# Fitting an antibody to ribosomal protein bL28

How does an antibody grip a small helical surface where hydrophobic side chains lie among charged ones and exposed backbone? It has to cover the greasy parts while compensating any polar group it takes away from water. That is the problem at this site on bL28, a protein of the bacterial large ribosomal subunit.

Target sequence: MSKCEITGKGPVVKNLVSHSNIKTKTTAQPNVQKKRIFSRSLNAMVRLNIATSALRDMEHVGGFDAYILGTNDATLSKRAMAVKMRIKKKISSKK

Starting antibody Fv: VH: QVQLVQSGAEVKKPGSSVKVSCKASGGSLDNLVIHWVRQAPGQGLEYLGYILMEYGFPNYNEKFKGRVTITADKSTSTAYMELSSLRSEDTAVYYCARSIKSDPSQAFKYWGQGTMVTVSS VL: DVVMTQSPLSLPVTLGQPASISCRSSQSLVDGDGDNYLYWFQQRPGQSPRRLIYKASNRSSGVPDRFSGSGSGTDFTLKISRVEAEDVGVYYCMQQFKYPPTFGQGTKLEIK

Here is the predicted structure of the unmutated complex.
Amino acid sequence: MSKCEITGKGPVVKNLVSHSNIKTKTTAQPNVQKKRIFSRSLNAMVRLNIATSALRDMEHVGGFDAYILGTNDATLSKRAMAVKMRIKKKISSKK
Amino acid sequence: QVQLVQSGAEVKKPGSSVKVSCKASGGSLDNLVIHWVRQAPGQGLEYLGYILMEYGFPNYNEKFKGRVTITADKSTSTAYMELSSLRSEDTAVYYCARSIKSDPSQAFKYWGQGTMVTVSS
Amino acid sequence: DVVMTQSPLSLPVTLGQPASISCRSSQSLVDGDGDNYLYWFQQRPGQSPRRLIYKASNRSSGVPDRFSGSGSGTDFTLKISRVEAEDVGVYYCMQQFKYPPTFGQGTKLEIK
Repeated sequence: MSKCEITGKGPVVKNLVSHSNIKTKTTAQPNVQKKRIFSRSLNAMVRLNIATSALRDMEHVGGFDAYILGTNDATLSKRAMAVKMRIKKKISSKK
Repeated sequence: QVQLVQSGAEVKKPGSSVKVSCKASGGSLDNLVIHWVRQAPGQGLEYLGYILMEYGFPNYNEKFKGRVTITADKSTSTAYMELSSLRSEDTAVYYCARSIKSDPSQAFKYWGQGTMVTVSS
Repeated sequence: DVVMTQSPLSLPVTLGQPASISCRSSQSLVDGDGDNYLYWFQQRPGQSPRRLIYKASNRSSGVPDRFSGSGSGTDFTLKISRVEAEDVGVYYCMQQFKYPPTFGQGTKLEIK
């Protein structure tokens, strides 16, 4: 199962725990899906594995570019970091 | 201390433009968001847009698309909102407000004093 | 845009009595973690808005404990347990769940 390339969140796979605190592979799993996401700055679709919670966070701020620019670099995958750097470069060259 | 200080009142004619400033002091530019909100006399609050100060990246309310331009000067920690093609219904007090991205306890926590913009012939 | 509807729009209250202001959204404001993206502001006459409550129920620092927020999903309430003279003003709810943020029409609180 893949992790969210923006938040770094993904499913937790654990060894057996006590029966009083049982977790299965799927009980705490964030919903991570492959998505094509429009970047206004790049005028292009980018492909990322992204959690449903991250998609909702984009709605709070009004788009992918604002969201990824405001995300801590430490949580980004290499692919997501590359996208962020492309957006930063595009913003800088527009003025 | 966190403080937002706005530029002074303006009187403008229809068809002209106005540019309001909002100087943010008492904090880092990291994750700093400056929102713009207006209030016509005796009316409620209306959202215009915001800017990510660190990157100079604005986002607008679609209702004002094409008339509002939001910019930043990072060296002075100042955000600007420019409204063009002014009409009488743009007469309002314009406020800036501050959020820190990823800290909900800071969302719209601090507000500027407001800038009265009067549009009349 | 998410429509925010407040009631009542005018709220005359006797000093020392409780007050309650309702805010309803046209869609749910709760996320998968149970956070409600609903905010309350107070605007005293001639002043800028002041945030009272963030995320439906969290009181801002410096706000008296007589103010409380509650509700989830689409129905939210601001309560003032005992109204004081300084509470006169207009109260607004705001959502920040779906861009752009939108405000209710306001509730004018007056002392009768």

All structures and binding effects here come from computed models of the complex, not from measurements. Numbering runs sequentially along each chain. Antibody residues are marked VH or VL, and unmarked residues belong to the target.

Initially, CDR-H2 touches target residues from Val61 to Ile91, CDR-H3 meets Gly70, and VL sits against Glu59 through Gly62. Each candidate is built on the baseline, the best design so far, and compared with it.

## 1. VH Tyr55Glu/VL Tyr99Asn

Together, VH Tyr55Glu/VL Tyr99Asn are predicted to destabilize the complex severely. In the baseline, VH Tyr55 lies against Leu69 and Lys88 and hydrogen-bonds to the Leu69 backbone. VL Tyr99 covers Val61 and Gly62 and shares a backbone hydrogen bond with Glu59. The candidate has no reliable pose. Lost aromatic surface is a plausible cause, but neither replacement is isolated.

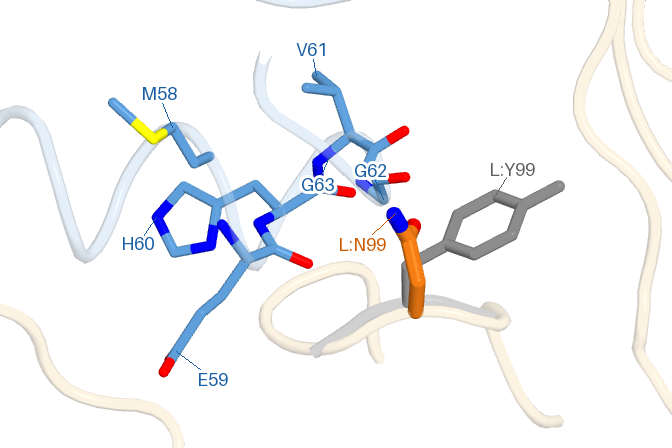
VL Tyr99Asn laid onto the baseline pose near Glu59, Val61 and Gly62, with the old side chain gray, the new one orange and the target blue. These views use one predicted model apiece and draw its polar contacts as dashes; the text goes by what most predictions agree on, which may be fewer bonds.

## 2. VH Tyr50Met

VH Tyr50Met, in CDR-H2, ranks worse. Tyrosine both touches Val61 and hydrogen-bonds to its backbone, whereas methionine only grazes it. A new contact between VH Lys101 and Tyr67 apparently cannot compensate.

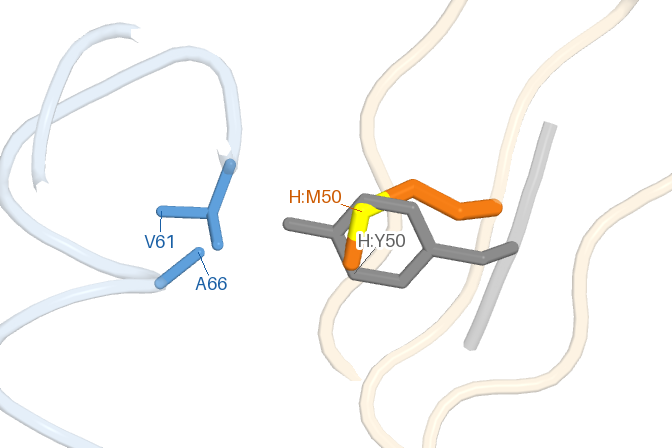
VH Tyr50Met beside Val61 and Ala66.

## 3. VH Ser102Phe

VH Ser102Phe is predicted to improve binding. The small CDR-H3 serine hardly reaches Gly70, while phenylalanine rests against Val61, probably shielding more hydrophobic surface from water. The replacement joins the baseline.

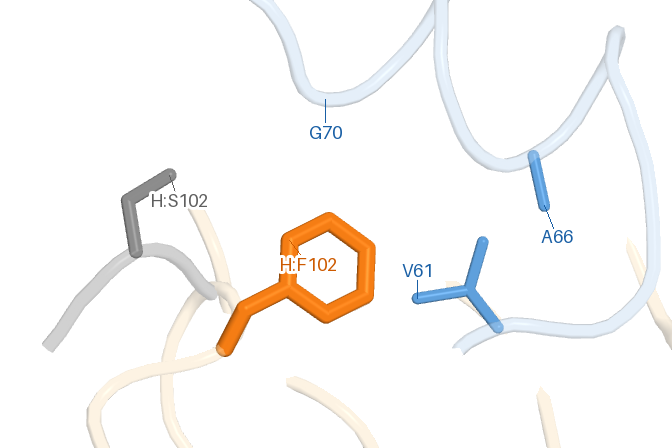
VH Ser102Phe with Val61, Ala66 and Gly70.

## 4. VH Phe57Arg

With VH Phe57Arg, the design ranks far worse. This CDR-H2 ring sits among Asp65, Ala66, Leu69 and Ile91, and the arginine version cannot be placed with confidence. Despite the nearby aspartate, the patch seems too hydrophobic for a flexible, charged side chain.

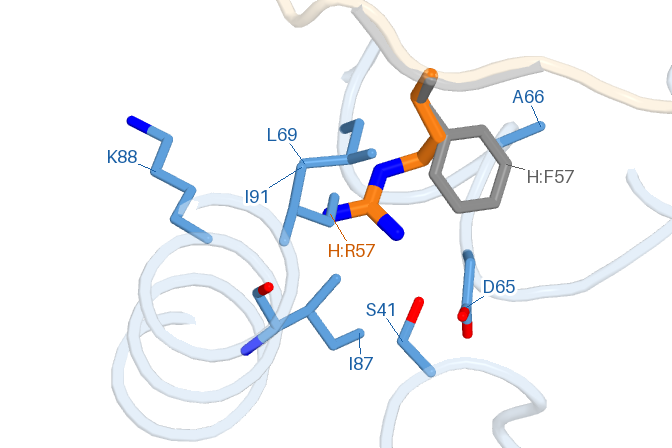
VH Phe57Arg laid onto the baseline pose near Asp65, Ala66, Leu69 and Ile91.

## 5. VH Tyr50Phe

VH Tyr50Phe is predicted to impair binding. The ring still touches Val61 and adds Ala66, but the hydrogen bond to the Val61 backbone disappears. Methionine also loses that bond and also falls behind, which suggests that the hydroxyl matters.

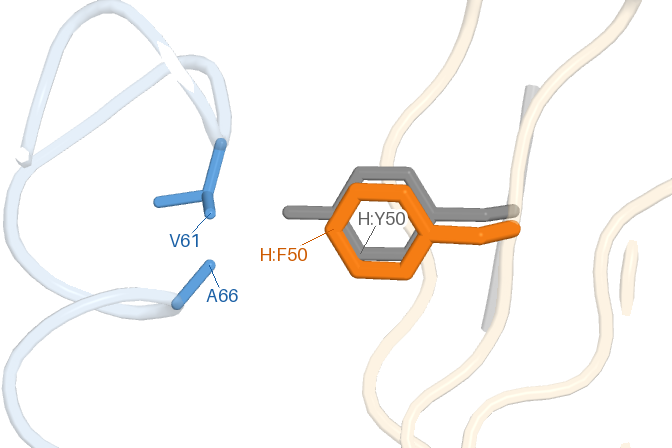
VH Tyr50Phe next to Val61 and Ala66.

## 6. VH Phe57Tyr

VH Phe57Tyr is predicted to stabilize the complex. Tyrosine preserves the ring's contacts and also reaches Arg40, touching it and forming a hydrogen bond. The backbone of VH Pro58 now bonds to Arg40 too. The hydroxyl appears to engage the patch's polar rim without sacrificing its hydrophobic centre. This becomes the baseline.

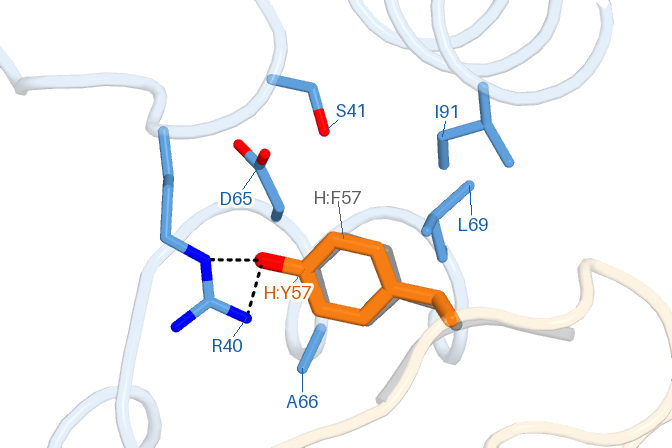
VH Phe57Tyr among Arg40, Asp65, Ala66, Leu69 and Ile91.

## 7. VL Tyr99Ile

VL Tyr99Ile, in CDR-L3, ranks far worse. Isoleucine touches His60, Val61 and Gly62, and VL Lys98 gains a salt bridge to Glu59. However, VL position 99 loses its backbone bond to Glu59, and VH Asn59 loses its bond to the Val61 backbone. A branched side chain in place of a flat ring may disturb the alignment these bonds need.

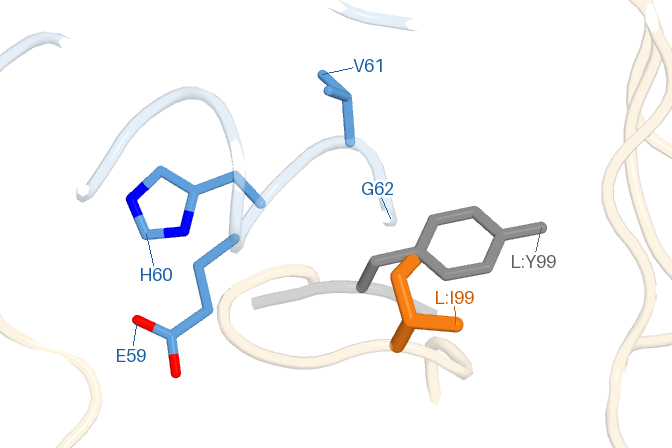
VL Tyr99Ile against Glu59, His60, Val61 and Gly62.

## 8. VH Tyr55Ile/VL Tyr99Met

The pair VH Tyr55Ile/VL Tyr99Met is predicted to impair binding greatly. It removes the rings over Leu69 and Lys88 and over Val61 and Gly62, and no dependable pose emerges. Hydrophobicity alone seems insufficient at one or both positions.

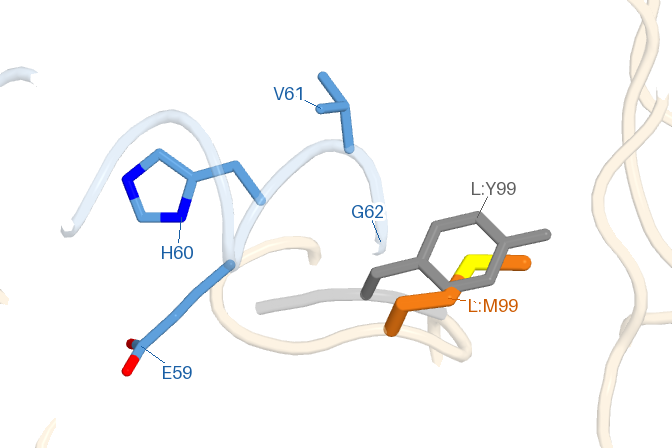
VL Tyr99Met with Glu59, His60, Val61 and Gly62.

## 9. VH Tyr57Asp/VL Gln96Asp

VH Tyr57Asp/VL Gln96Asp is predicted to destabilize the complex sharply, leaving its geometry uncertain. VH Tyr57 spans Arg40 and the hydrophobic patch, while VL Gln96 merely brushes His60. Trading that ring for a negative charge near Asp65 is the likelier culprit, although the pair cannot establish this.

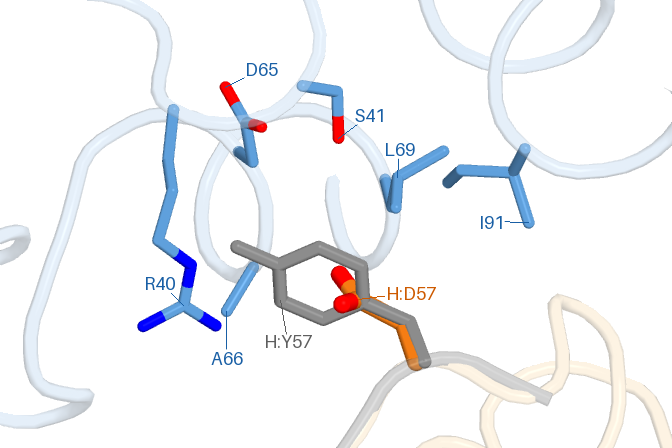
VH Tyr57Asp laid onto the baseline pose near Arg40, Asp65, Leu69 and Ile91.

## 10. VH Tyr55Phe/VL Tyr99Phe

VH Tyr55Phe/VL Tyr99Phe ranks about the same and is not kept. Both rings retain their packing. The hydrogen bond to Leu69 goes, while the one to Glu59 survives because it joins two backbones. At these positions, the rings seem to matter more than the hydroxyls.

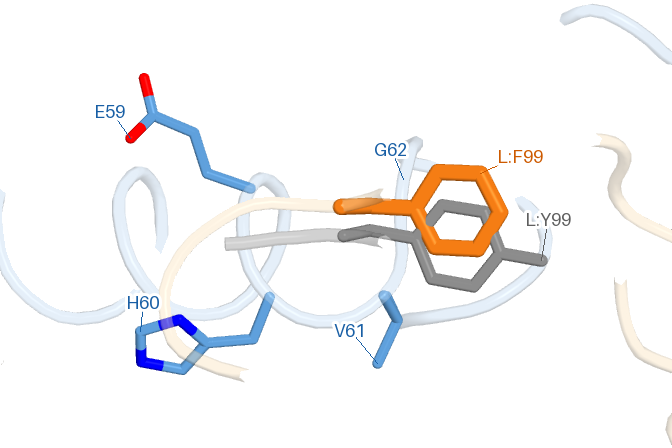
VL Tyr99Phe beside Glu59, His60, Val61 and Gly62.

## 11. VL Asp33Glu

VL Asp33Glu leaves predicted binding essentially unchanged. Neither acid makes a lasting target contact from this CDR-L1 position, and the baseline stands.

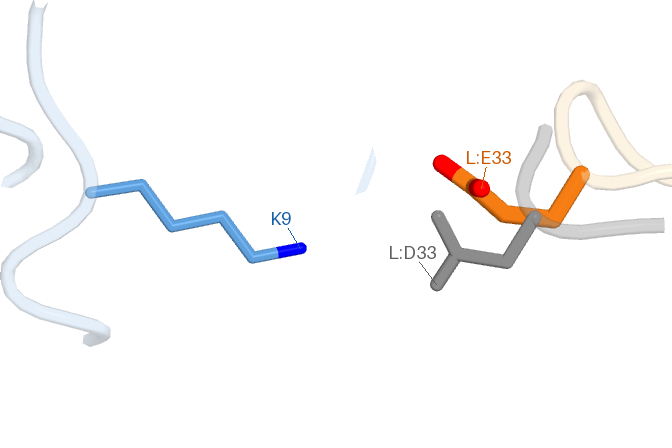
VL Asp33Glu shown with target Lys9.

## 12. VH Phe102Leu/VL Phe97Tyr

VH Phe102Leu/VL Phe97Tyr ranks better. In the current baseline, VH Phe102 no longer holds a steady contact, whereas leucine nestles among Asp57, His60, Val61 and Tyr67. VL Tyr97 keeps its predecessor's packing and backbone hydrogen bond with His60. Elsewhere, VH Leu52 lets go of Ala66, and VH Lys101 of Gly70. Leucine's fit may explain the gain, but neither replacement is tested alone. Both are carried forward.

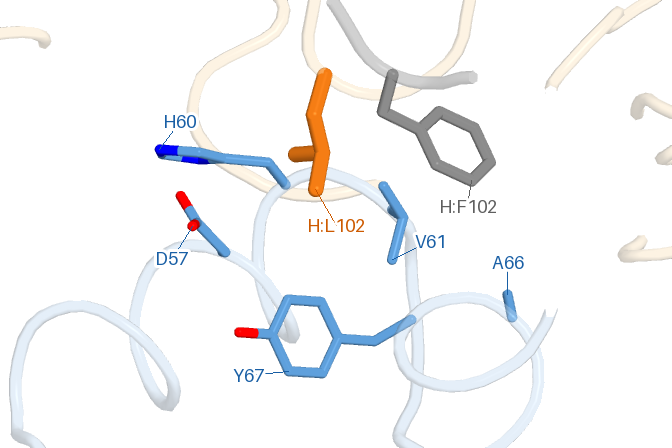
VH Phe102Leu among Asp57, His60, Val61 and Tyr67.

## 13. VH Asn59Asp/VL Tyr99Lys

VH Asn59Asp/VL Tyr99Lys is predicted to impair binding severely, and yields no trustworthy pose. VH Asn59 hydrogen-bonds to the backbone of Val61 and Gly62, the same residues VL Tyr99 covers. Aspartate lacks asparagine's side-chain hydrogen-bond donor, and lysine puts a charge where a ring was. Either could be responsible.

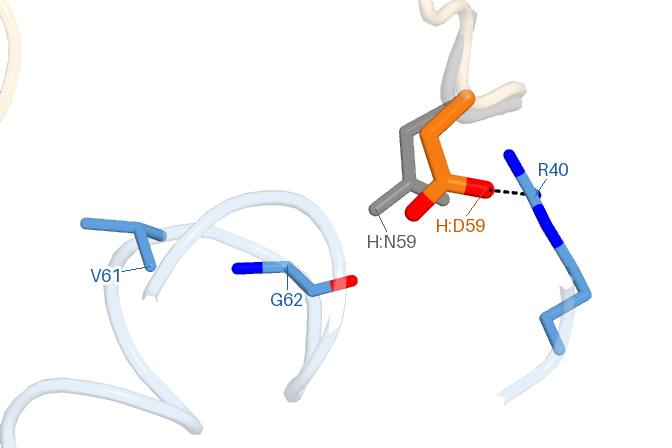
VH Asn59Asp with Arg40, Val61 and Gly62.

## 14. VH Tyr55Phe

On its own, VH Tyr55Phe ranks about level with the baseline and is not adopted. The ring stays against Leu69, Gly70 and Lys88, and VH Leu52 regains Ala66. Tyrosine's hydrogen bond, now to the Gly70 backbone, is lost at little apparent cost.

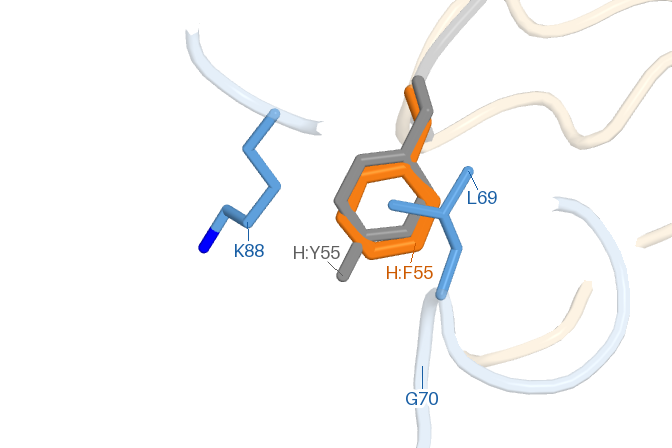
VH Tyr55Phe near Leu69, Gly70 and Lys88.

## 15. VL Gln96Arg

VL Gln96Arg is predicted to destabilize the complex. Both residues only skim His60, so the effect looks indirect. VH Lys101 loses its Val61 contact and its bond to the Tyr67 backbone, and VH Leu102 loses Asp57. Renewed contacts of VH Leu52 with Ala66 and VH Lys101 with Gly70 seem not to offset this.

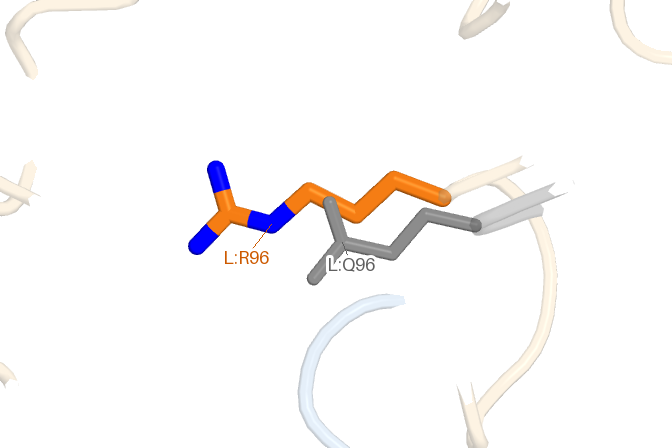
VL Gln96Arg, with no target residue close enough to draw.

## 16. VH Lys101Trp/VL Tyr37Thr

The candidate carrying VH Lys101Trp/VL Tyr37Thr ranks far worse. The lysine hydrogen-bonds to the backbone of Ala66, Tyr67 and Leu69, near a helix end where exposed carbonyls would suit its positive charge. Tryptophan touches Val61, Ala66 and Gly70 but makes none of those bonds. Threonine gives up the contact of VL Tyr37 with His60, and VH Leu102 slips off Asp57 and Val61. Either replacement could drive the decline.

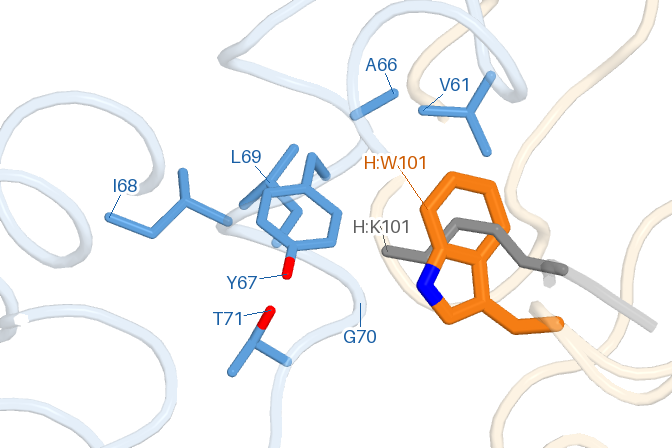
VH Lys101Trp with Val61, Ala66, Tyr67, Leu69 and Gly70.

## 17. VL Gly32Ala

VL Gly32Ala makes little difference to predicted binding. Glycine and alanine alike scarcely reach Arg56 from CDR-L1, and the baseline keeps glycine.

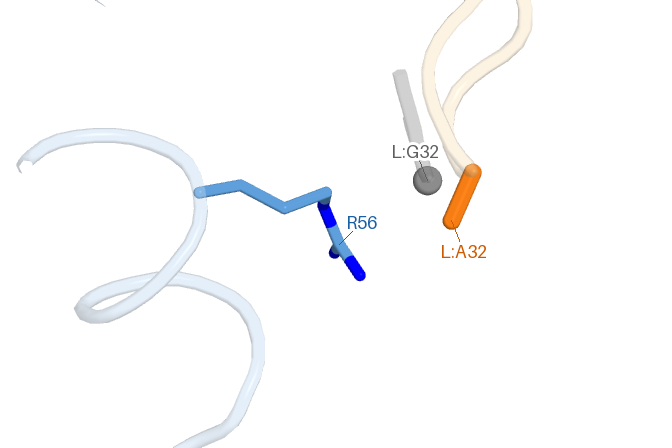
VL Gly32Ala near Arg56.

## 18. VH Asn31Leu

VH Asn31Leu, in CDR-H1, is predicted to impair binding greatly. Asparagine hydrogen-bonds to the Gly70 backbone, while leucine only leans on that residue, possibly covering a polar group without satisfying it. VH Leu102 also loses contact with Asp57.

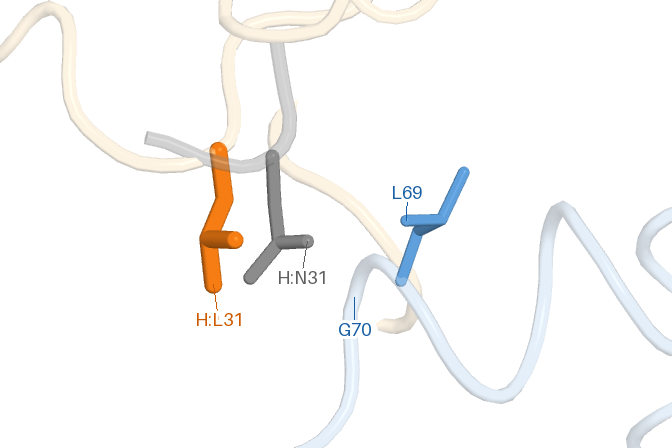
VH Asn31Leu beside Leu69 and Gly70.

## The final design

Candidate 12 is the best overall. It differs from the start by VH Phe57Tyr/VH Ser102Leu/VL Phe97Tyr, ranks far better, and has a confidently predicted interface.

Final sequence: VH: QVQLVQSGAEVKKPGSSVKVSCKASGGSLDNLVIHWVRQAPGQGLEYLGYILMEYGYPNYNEKFKGRVTITADKSTSTAYMELSSLRSEDTAVYYCARSIKLDPSQAFKYWGQGTMVTVSS VL: DVVMTQSPLSLPVTLGQPASISCRSSQSLVDGDGDNYLYWFQQRPGQSPRRLIYKASNRSSGVPDRFSGSGSGTDFTLKISRVEAEDVGVYYCMQQYKYPPTFGQGTKLEIK

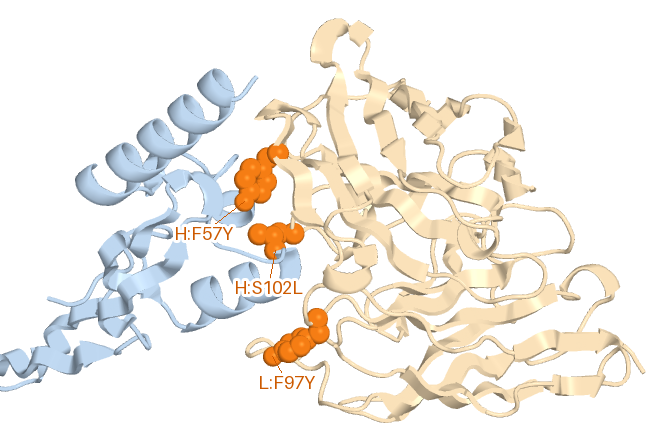
The final complex, with the target pale blue, the antibody pale orange and side chains that differ from the start as orange spheres.

## What bL28 wants from a binder

The predictions favor aromatic rings over the site's hydrophobic surface. At VH 57, tyrosine does best, covering Ala66, Leu69 and Ile91 while bonding to Arg40. At VH 55 and VL 99, tyrosine and phenylalanine appear interchangeable. Around His60, the favored arrangement combines VH Leu102 and VL Tyr97 with VL Tyr37.

They also favor hydrogen-bond partners for the target's backbone: the VH Tyr50 hydroxyl for Val61 and VH Asn31 for Gly70. VH Asn59 and VH Lys101 appear to play the same role, though they are only replaced within pairs.

The models argue against trading these bonds for hydrophobic bulk, removing the rings, or putting a charge at VH 57 or arginine at VL 96. Conservative replacements at the peripheral VL 32 and VL 33 offer no predicted gain.